The binder studied here, a nanobody, covers a patch of a proteophosphoglycan from Pseudomonadota where a largely hydrophobic helical surface meets strands and loops bearing a tyrosine and several charged side chains. All structures and outcomes below come from computation, with nothing measured at the bench.

Target sequence: MGDERNETTAADEKIGDLGARGEGSQDPALPFCGDLDMRIAADGTWFYKGTPIRRERLVKLFSTVLRREDDGQYWLVTPVERGRVVVEDAPFVAIELSVKGSGPEQVLAFRTNLDDWVEAGPQTPLRVDFDLESGEPRPYVLVREGLEARLLRNVYYHLVEAAEPRVIDRQERLGVWSKGRFFPLDRPETGP

Starting nanobody: QVQLQESGGGLVQAGGSLRLSCAASGNSISNNAVGWYRQAPGKEREFVAGIFRRLSEYADSVKGRFTISRDNAKNTVYLQMNSLKPEDTAVYYCAAFDLVSDEEYWGQGTQVTVSS

This is the structural model for those sequences.
């Protein structure tokens, strides 16, 4: 499932016998399969050519080959082709929080809108951005490389209930523990 | 409108192979999501395999044994079933889902029976 994001090669090709293609066999440019006209709305709904995709299994299938590339754009990538996807906010939405344990041993697990669970931790960090105009928090958890889930408002409120103070860099921060990592939830110093 | 016709079912010994075909008429299914489903007597219909463009997915119980493919020139989707087991015995249905119109189309089913 996630192994497909590494499209190094389907077969080992010999460089010298394949004409002037030149490069190693593991990194040929995937053919662009055309504009898929596919969009993920801020609420996590997938659209194909303007119509919401109502087949949950199909959405889940597409999500398994979704990748975010270095330029910040999102693609569906298969062994033979790739197609661009427009993502309005985050490709996933976190709709449920499960809290187990307390203190540094606490585990925060989020259920996505595609019914997968992800634990917040050092490899899948939780972060909070703040809207420049309204100051409202925009919380996210990393699901996998480059792909985040936006926390729903009610999920964020449940998360804040697990918050505790901790001094970091001489500043008291409010945050949460998960898997031995403390994640601040408040705005860092609002200073003069 | 799309009509789907399954074929290729039958009786086979365990360990054998069958190739199911889902031929579409009325309209092209090249841009549809197409899936194979199966239903054994007294059981709920379950997903077997699906394909959209060149992307495919399989139920865990058939991974490595079944392969879904499509031939857009023939407007047909195939299910190659290898290493068949008695628990694969079921009526197999083909379904096409038009993501633009949100319409779904089902075939009548084809019986697959795997004897031990």
């Amino acid at each position: 499932m996630g192994d497909e994001r590494n499209e190094t090669t389907a077969a080992d090709e010999k460089i010298g016998d394949l004409g002037a293609r030149g490069e190693g066999s593991q990194d040929p440019a995937l053919p662009f399969c055309g504009d898929l006209d596919m969009r993920i709305a801020a609420d996590g709904t997938w659209f194909y050519k303007g119509t919401p995709i109502r087949r949950e299994r199909l959405v889940k299938l597409f999500s398994t080959v979704l990748r975010r590339e270095d330029d910040g754009q999102y693609w569906l990538v298969t062994p033979v082709e790739r197609g661009r996807v427009v993502v309005e906010d985050a490709p996933f939405v976190a709709i449920e929080l499960s809290v187990k344990g307390s203190g540094p041993e606490q585990v925060l697990a989020f259920r996505t809108n595609l019914d997968d669970w992800v634990e917040a931790g050092p490899q899948t960090p939780l972060r909070v951005d703040f809207d420049l105009e309204s100051g409202e928090p925009r919380p996210y958890v990393l699901v996998r490389e480059g792909l985040e889930a936006r926390l729903l408002r009610n999920v964020y409120y449940h998360l804040v209930e697990a918050a505790e103070p901790r001094v970091i860099d001489r500043q008291e921060r409010l945050g949460v523990w998960s898997k031995g990592r403390f994640f601040p939830l408040d705005r860092p110093e609002t200073g003069p | 409108q799309v009509q789907l016709q399954e074929s290729g079912g039958g009786l086979v010994q365990a360990g054998g192979s069958l190739r199911l075909s889902c031929a579409a008429s009325g309209n092209s299914i090249s841009n549809n999501a197409v899936g194979w489903y199966r239903q054994a007597p007294g059981k709920e219909r379950e997903f077997v395999a699906g394909i959209f463009r060149r992307l495919s997915e399989y139920a865990d119980s058939v991974k490595g044994r079944f392969t879904i493919s499509r031939d857009n020139a023939k407007n047909t989707v195939y299910l190659q079933m290898n290493s068949l087991k008695p628990e694969d015995t079921a009526v197999y249905y083909c379904a096409a889902f038009d993501l633009v119109s949100d319409e779904e189309y089902w075939g009548q089913g084809t019986q697959v029976t795997v004897s031990s």

Residues are numbered sequentially along each chain, without an antibody numbering scheme. Each step makes a pair of swaps in the template, the best design so far, and is compared with it.

## Step 1: R53N + L55A

Both swaps fall in the binder's CDR2. Arg53 only grazes target Cys33, Leu36, Tyr48 and Glu81, while Leu55 rests against target Leu61, Phe62, Val65 and Thr78. The result is a large predicted loss, and the starting design remains the template. The variant cannot be placed reliably, perhaps because alanine is too short to cover the hydrophobic patch under Leu55.

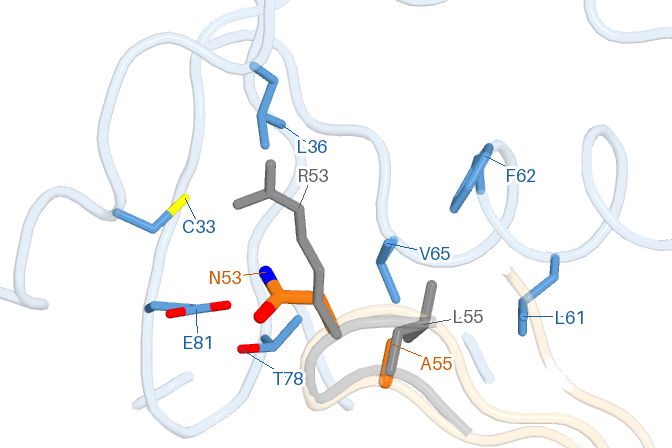
R53N + L55A laid onto the template's pose near target Leu36, Leu61, Phe62 and Val65, with old side chains gray, new ones orange and target residues blue. In every panel, a dashed line is a polar contact in that particular model; some don't hold up in repeat predictions, and the text doesn't count them.

## Step 2: V100Y + D102G

In CDR3, Val100 lies against target Tyr48 and Lys49 and makes a backbone hydrogen bond to Thr51. Binder Asp102 forms a salt bridge with target Arg54. Predicted binding falls sharply, and the pair is dropped. No dependable pose emerges; tyrosine may be too bulky here, and glycine cannot pair with an arginine.

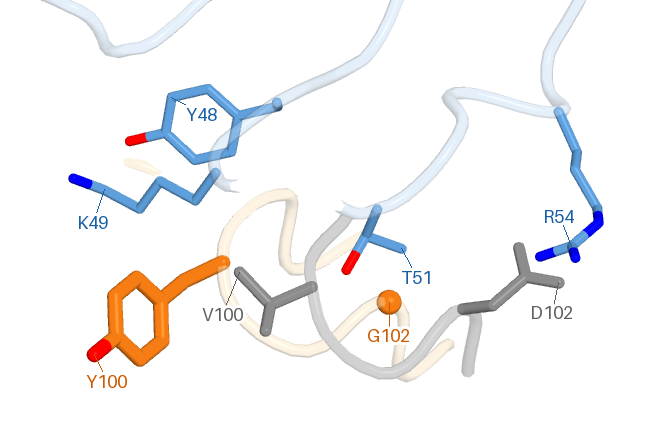
V100Y + D102G beside target Tyr48, Lys49, Thr51 and Arg54.

## Step 3: L99Q + E104G

Also in CDR3, Leu99 contacts target Tyr48 and Leu58, and Glu104 pairs with target Arg55. These swaps bring a large predicted loss and are discarded. The pose is again uncertain, but a polar amide on a hydrophobic surface and a deleted charge are both plausible costs.

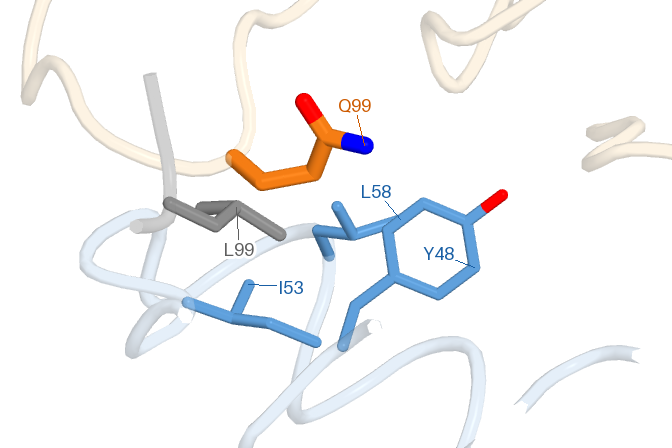
L99Q with target Tyr48, Ile53 and Leu58.

## Step 4: F52L + S56M

Phe52 of CDR2 sits against the rings of target Tyr48 and Phe62, while binder Ser56 just brushes target Leu61. The predicted loss is large, so the template stands. With no trustworthy pose, one can only suggest that leucine fills this aromatic site less well than a ring.

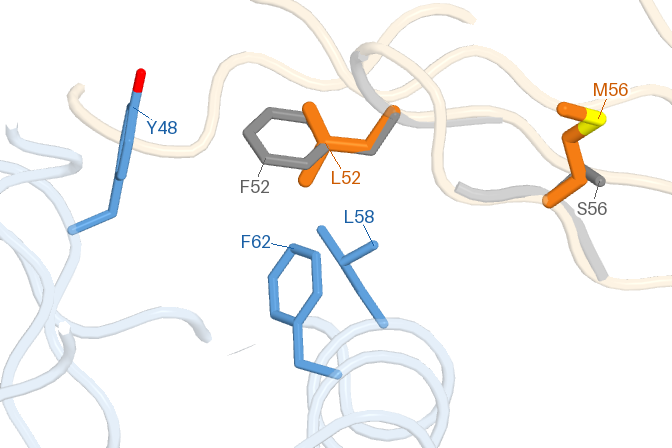
F52L + S56M laid onto the template's pose near target Tyr48, Leu58 and Phe62.

## Step 5: N31D + A33V

In CDR1, Asn31 has only marginal contact with target Tyr48, and Ala33 touches target Leu58. The pair yields a predicted gain and becomes the template. In a different pose, Asp31 lies against Tyr48, hydrogen-bonds to it and forms a salt bridge with target Lys49, while Val33 meets target Phe62. Either the matched charge or the added hydrophobic bulk could be responsible.

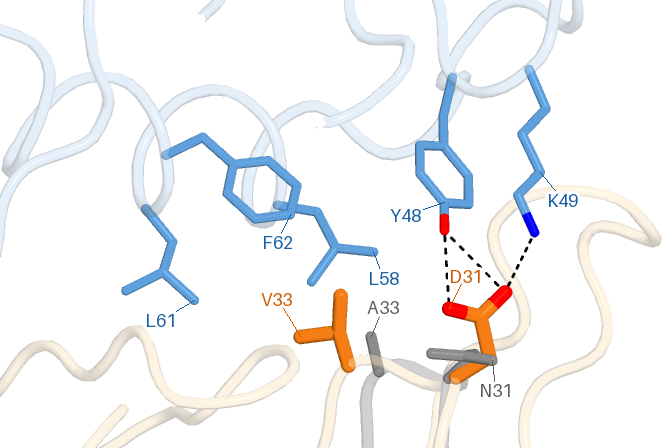
N31D + A33V among target Tyr48, Lys49, Leu58 and Phe62.

## Step 6: R53M + R54P

Binder Arg53 now contacts target Leu36 and hydrogen-bonds to Tyr48, though it sits close to the like charge of Lys49. Binder Arg54 forms a salt bridge with target Glu81. A predicted loss follows, and neither swap is kept. The pose shifts, leaving Met53 in faint contact and Pro54 against target Thr78 and Glu81. Neither side chain can replace the former polar bonds, which probably outweighs any relief from repulsion.

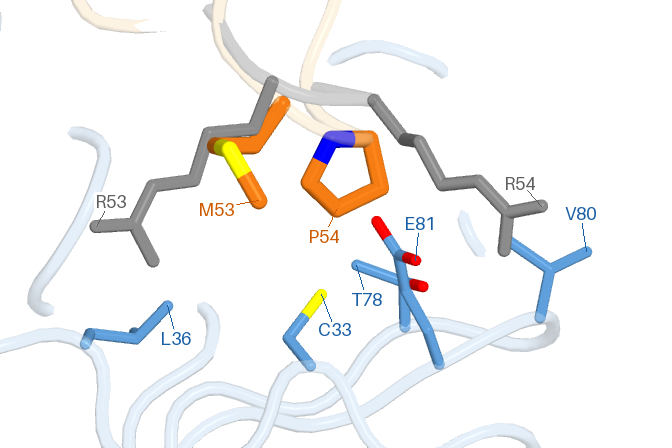
R53M + R54P near target Leu36, Thr78, Val80 and Glu81.

## Step 7: F97L + L99F

In CDR3, Phe97 touches target Leu58, and Leu99 touches target Tyr48, Ile53 and Phe62. The exchange gives a predicted loss and is set aside. Leu97 moves to target Arg55, while Phe99 keeps Tyr48 and Ile53 but trades Phe62 for Leu58. Binder Val100 also loses Tyr48, suggesting that the relocated ring reseats the loop less favorably.

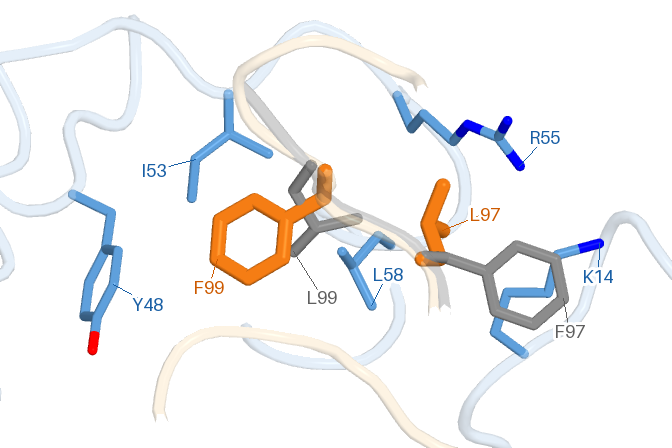
F97L + L99F with target Tyr48, Ile53, Arg55 and Leu58.

## Step 8: F52M + R53I

Binder Phe52 contacts target Met38, Tyr48 and Phe62, and Arg53 supplies its hydrogen bond to Tyr48. The template survives, as the variant shows a predicted loss. Met52 retains only Phe62, and Ile53 covers Met38 and Tyr48 without hydrogen bonding. The shifted binder gains framework contacts but loses the salt bridge from its Asp102 to target Arg55. The missing ring and polar bonds are the likely costs.

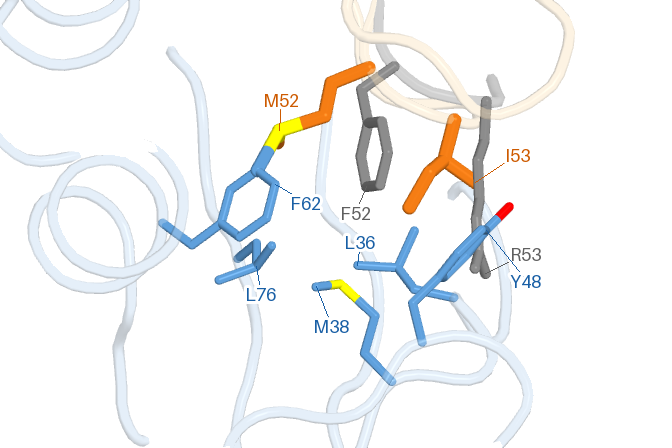
F52M + R53I beside target Met38, Tyr48 and Phe62.

## Step 9: D102G + E104L

Both CDR3 acids form salt bridges with target Arg55, and Asp102 also touches target Arg54 and makes a backbone hydrogen bond to Arg55. Removing them produces a predicted loss, and both are restored. Gly102 scarcely reaches Arg55, and Leu104 only skims target Thr8 and Ala11. This basic edge of the site appears to favor acidic partners.

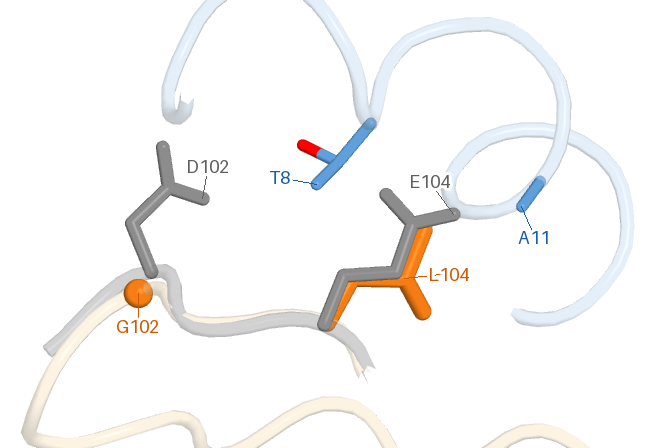
D102G + E104L, with target Thr8 and Ala11 drawn.

## Step 10: F97Y + L99M

Binder Phe97 rests on target Leu58, and Leu99 on target Tyr48, Ile53 and Phe62. Here the predicted gain is large, and both swaps enter the template. Tyr97 adds target Arg55, while Met99 adds Leu58 and keeps the leucine's partners. As the pose shifts, binder Leu55 settles onto target Leu61, Phe62 and Val65. Flexible methionine may fit this hydrophobic surface especially well, although its share cannot be separated from the tyrosine's.

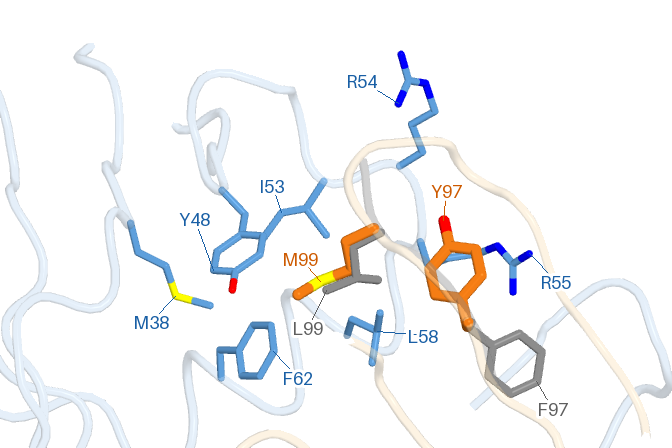
F97Y + L99M among target Tyr48, Ile53, Arg55, Leu58 and Phe62.

## Step 11: E57D + V100I

Glu57 of CDR2 touches target Ile15 and Leu61, and binder Val100 touches target Tyr48 and Lys49. These conservative swaps register a predicted loss and go no further. Ile100 keeps the same partners, but Asp57 leaves Leu61 and hydrogen-bonds to the backbone of target Gly16 and Asp17. Binder Leu55 comes away from Leu61, Phe62 and Val65, which may cost more than the new bonds return.

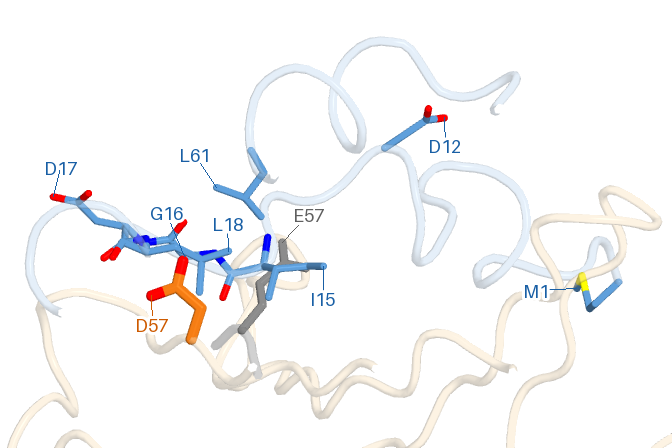
E57D near target Ile15, Gly16, Asp17, Leu18 and Leu61.

## Step 12: M99F + V100H

Binder Met99 spans target Tyr48, Ile53, Leu58 and Phe62, with Val100 alongside on Tyr48 and Lys49. The pair is rejected with a large predicted loss. Phe99 keeps the methionine's partners, but His100 makes only glancing contact with target Thr51. Elsewhere, binder Val33 loses Leu58, and Leu55 loses Leu61 and Phe62. Rigid rings at this part of CDR3 may push the other loops out of place.

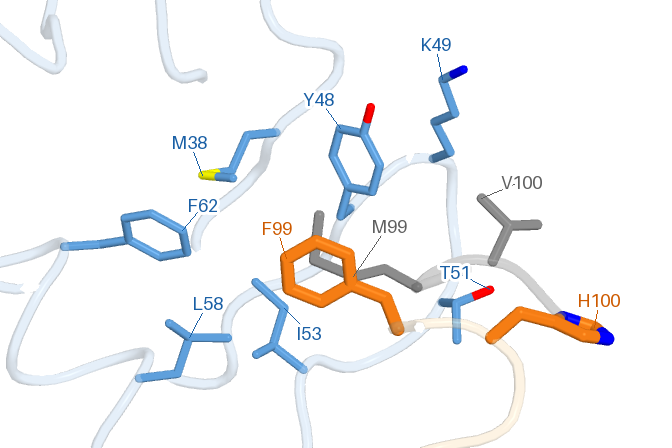
M99F + V100H with target Tyr48, Lys49, Thr51, Ile53, Leu58 and Phe62.

## Step 13: F52W + R54S

Binder Phe52 contacts target Met38, Tyr48 and Phe62. Binder Arg54 touches target Val80 and holds Glu81 through a salt bridge and a backbone hydrogen bond. A predicted gain makes this variant the template. Trp52 stays against Tyr48 and Phe62, and Ser54 hydrogen-bonds to target Thr78 and Glu81. The larger ring may fill the aromatic site better, and serine, unlike proline, offers a hydroxyl that could compensate for the salt bridge.

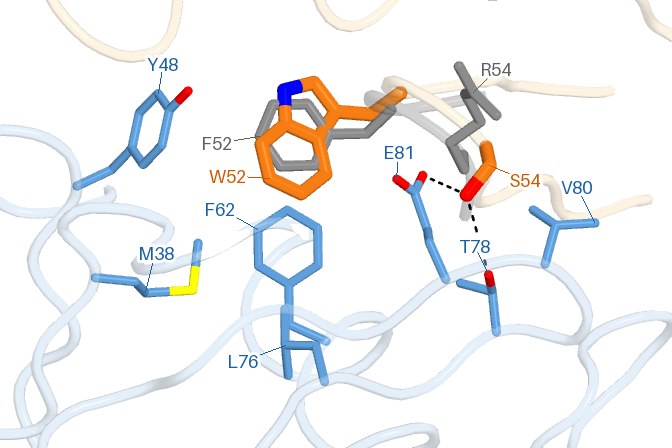
F52W + R54S among target Tyr48, Phe62, Thr78 and Glu81.

## Step 14: L55S + A59G

In CDR2, Leu55 covers target Leu61, Phe62 and Val65, whereas Ala59 has no persistent partner. The outcome is a large predicted loss, leaving the template unchanged. Ser55 only grazes target Thr78, and Gly59 remains out of contact. As with alanine in step 1, shortening Leu55 probably forfeits an important hydrophobic anchor.

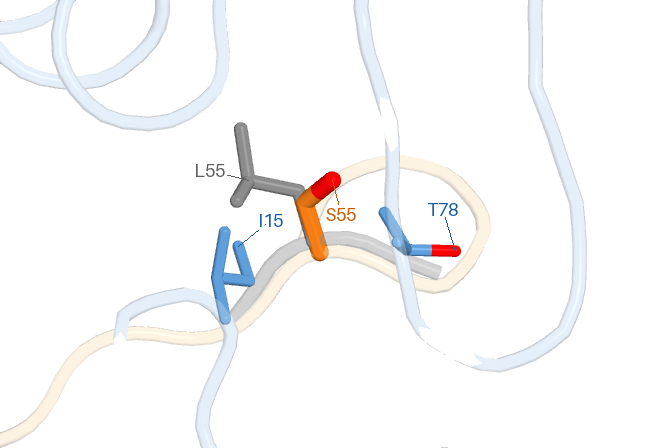
L55S with target Ile15 and Thr78.

## Step 15: N32K + E103V

Neither Asn32 of CDR1 nor Glu103 of CDR3 makes lasting contact with the target. Predicted binding is essentially unchanged, and the template is retained. Lys32 and Val103 also stay clear of the target, which probably explains the tolerance.

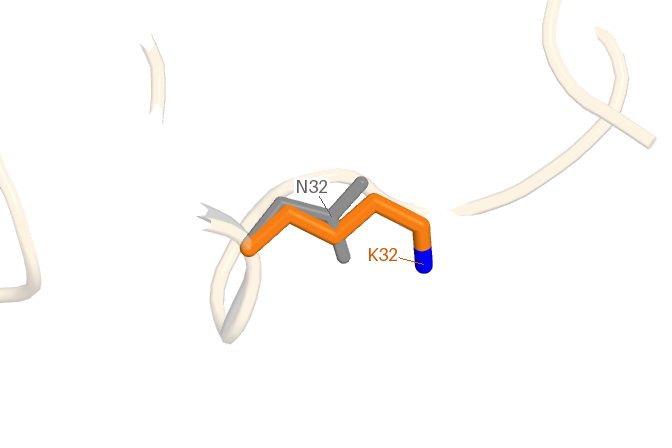
N32K, with no target residue near enough to be drawn.

## Step 16: A59L + Y97F

Binder Ala59 lies off the interface, and Tyr97 contacts target Arg55 and Leu58. The swaps incur a predicted loss and are not adopted. Leu59 finds no partner and Phe97 keeps both of the tyrosine's, so their contacts do not explain the result. Binder Asp102 does lose target Arg54 as the pose shifts.

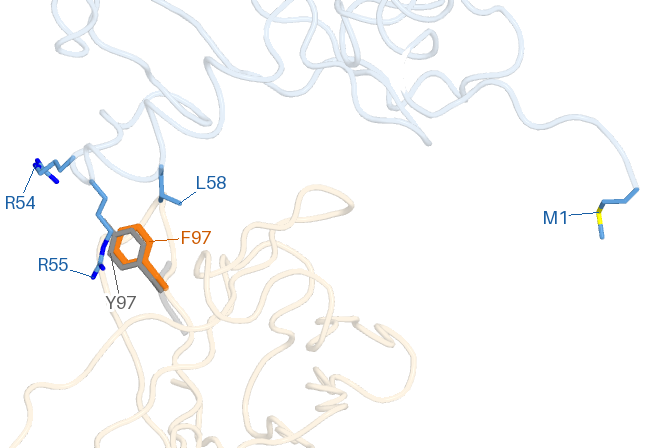
Y97F beside target Arg54, Arg55 and Leu58.

## The resulting design

The best design overall comes from step 13 and carries N31D + A33V + F52W + R54S + F97Y + L99M. It shows a large predicted gain over the start, with a confidently modelled interface.

Final nanobody: QVQLQESGGGLVQAGGSLRLSCAASGNSISDNVVGWYRQAPGKEREFVAGIWRSLSEYADSVKGRFTISRDNAKNTVYLQMNSLKPEDTAVYYCAAYDMVSDEEYWGQGTQVTVSS

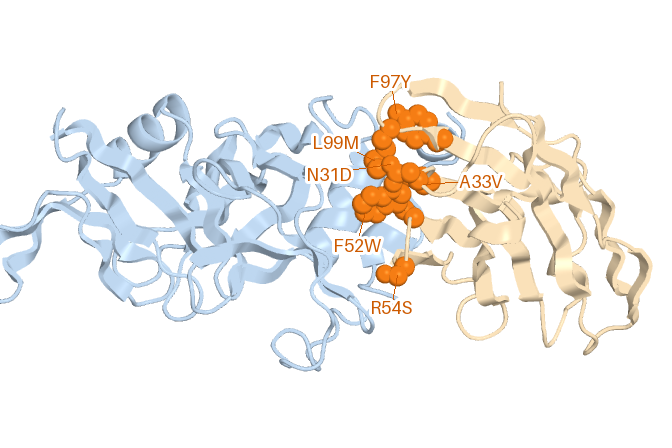
The whole final complex, with the target pale blue, the binder pale orange and side chains that differ from the start as orange spheres.

## What this target favors

Because every swap had a partner, preferences at single positions are inferences. The predictions favor hydrophobic coverage of target Tyr48, Ile53, Leu58, Leu61, Phe62 and Val65. On the binder, this means an aromatic ring at 52, leucine at 55, flexible methionine at 99 and compact valines at 33 and 100, with Tyr97 bridging target Leu58 and Arg55.

Around that core, they favor complementary polar groups. Binder Asp31 pairs with target Tyr48 and Lys49, Arg53 hydrogen-bonds to Tyr48, and Ser54 to Thr78 and Glu81. The binder's acids at 57, 102 and 104 face the target's Arg57, Arg54 and Arg55, respectively.

The predictions argue against shortening the side chain at binder position 55 or 57, removing the ring at 52, replacing Arg53, putting glutamine or phenylalanine at 99, enlarging 100, or stripping the acids at 102 and 104.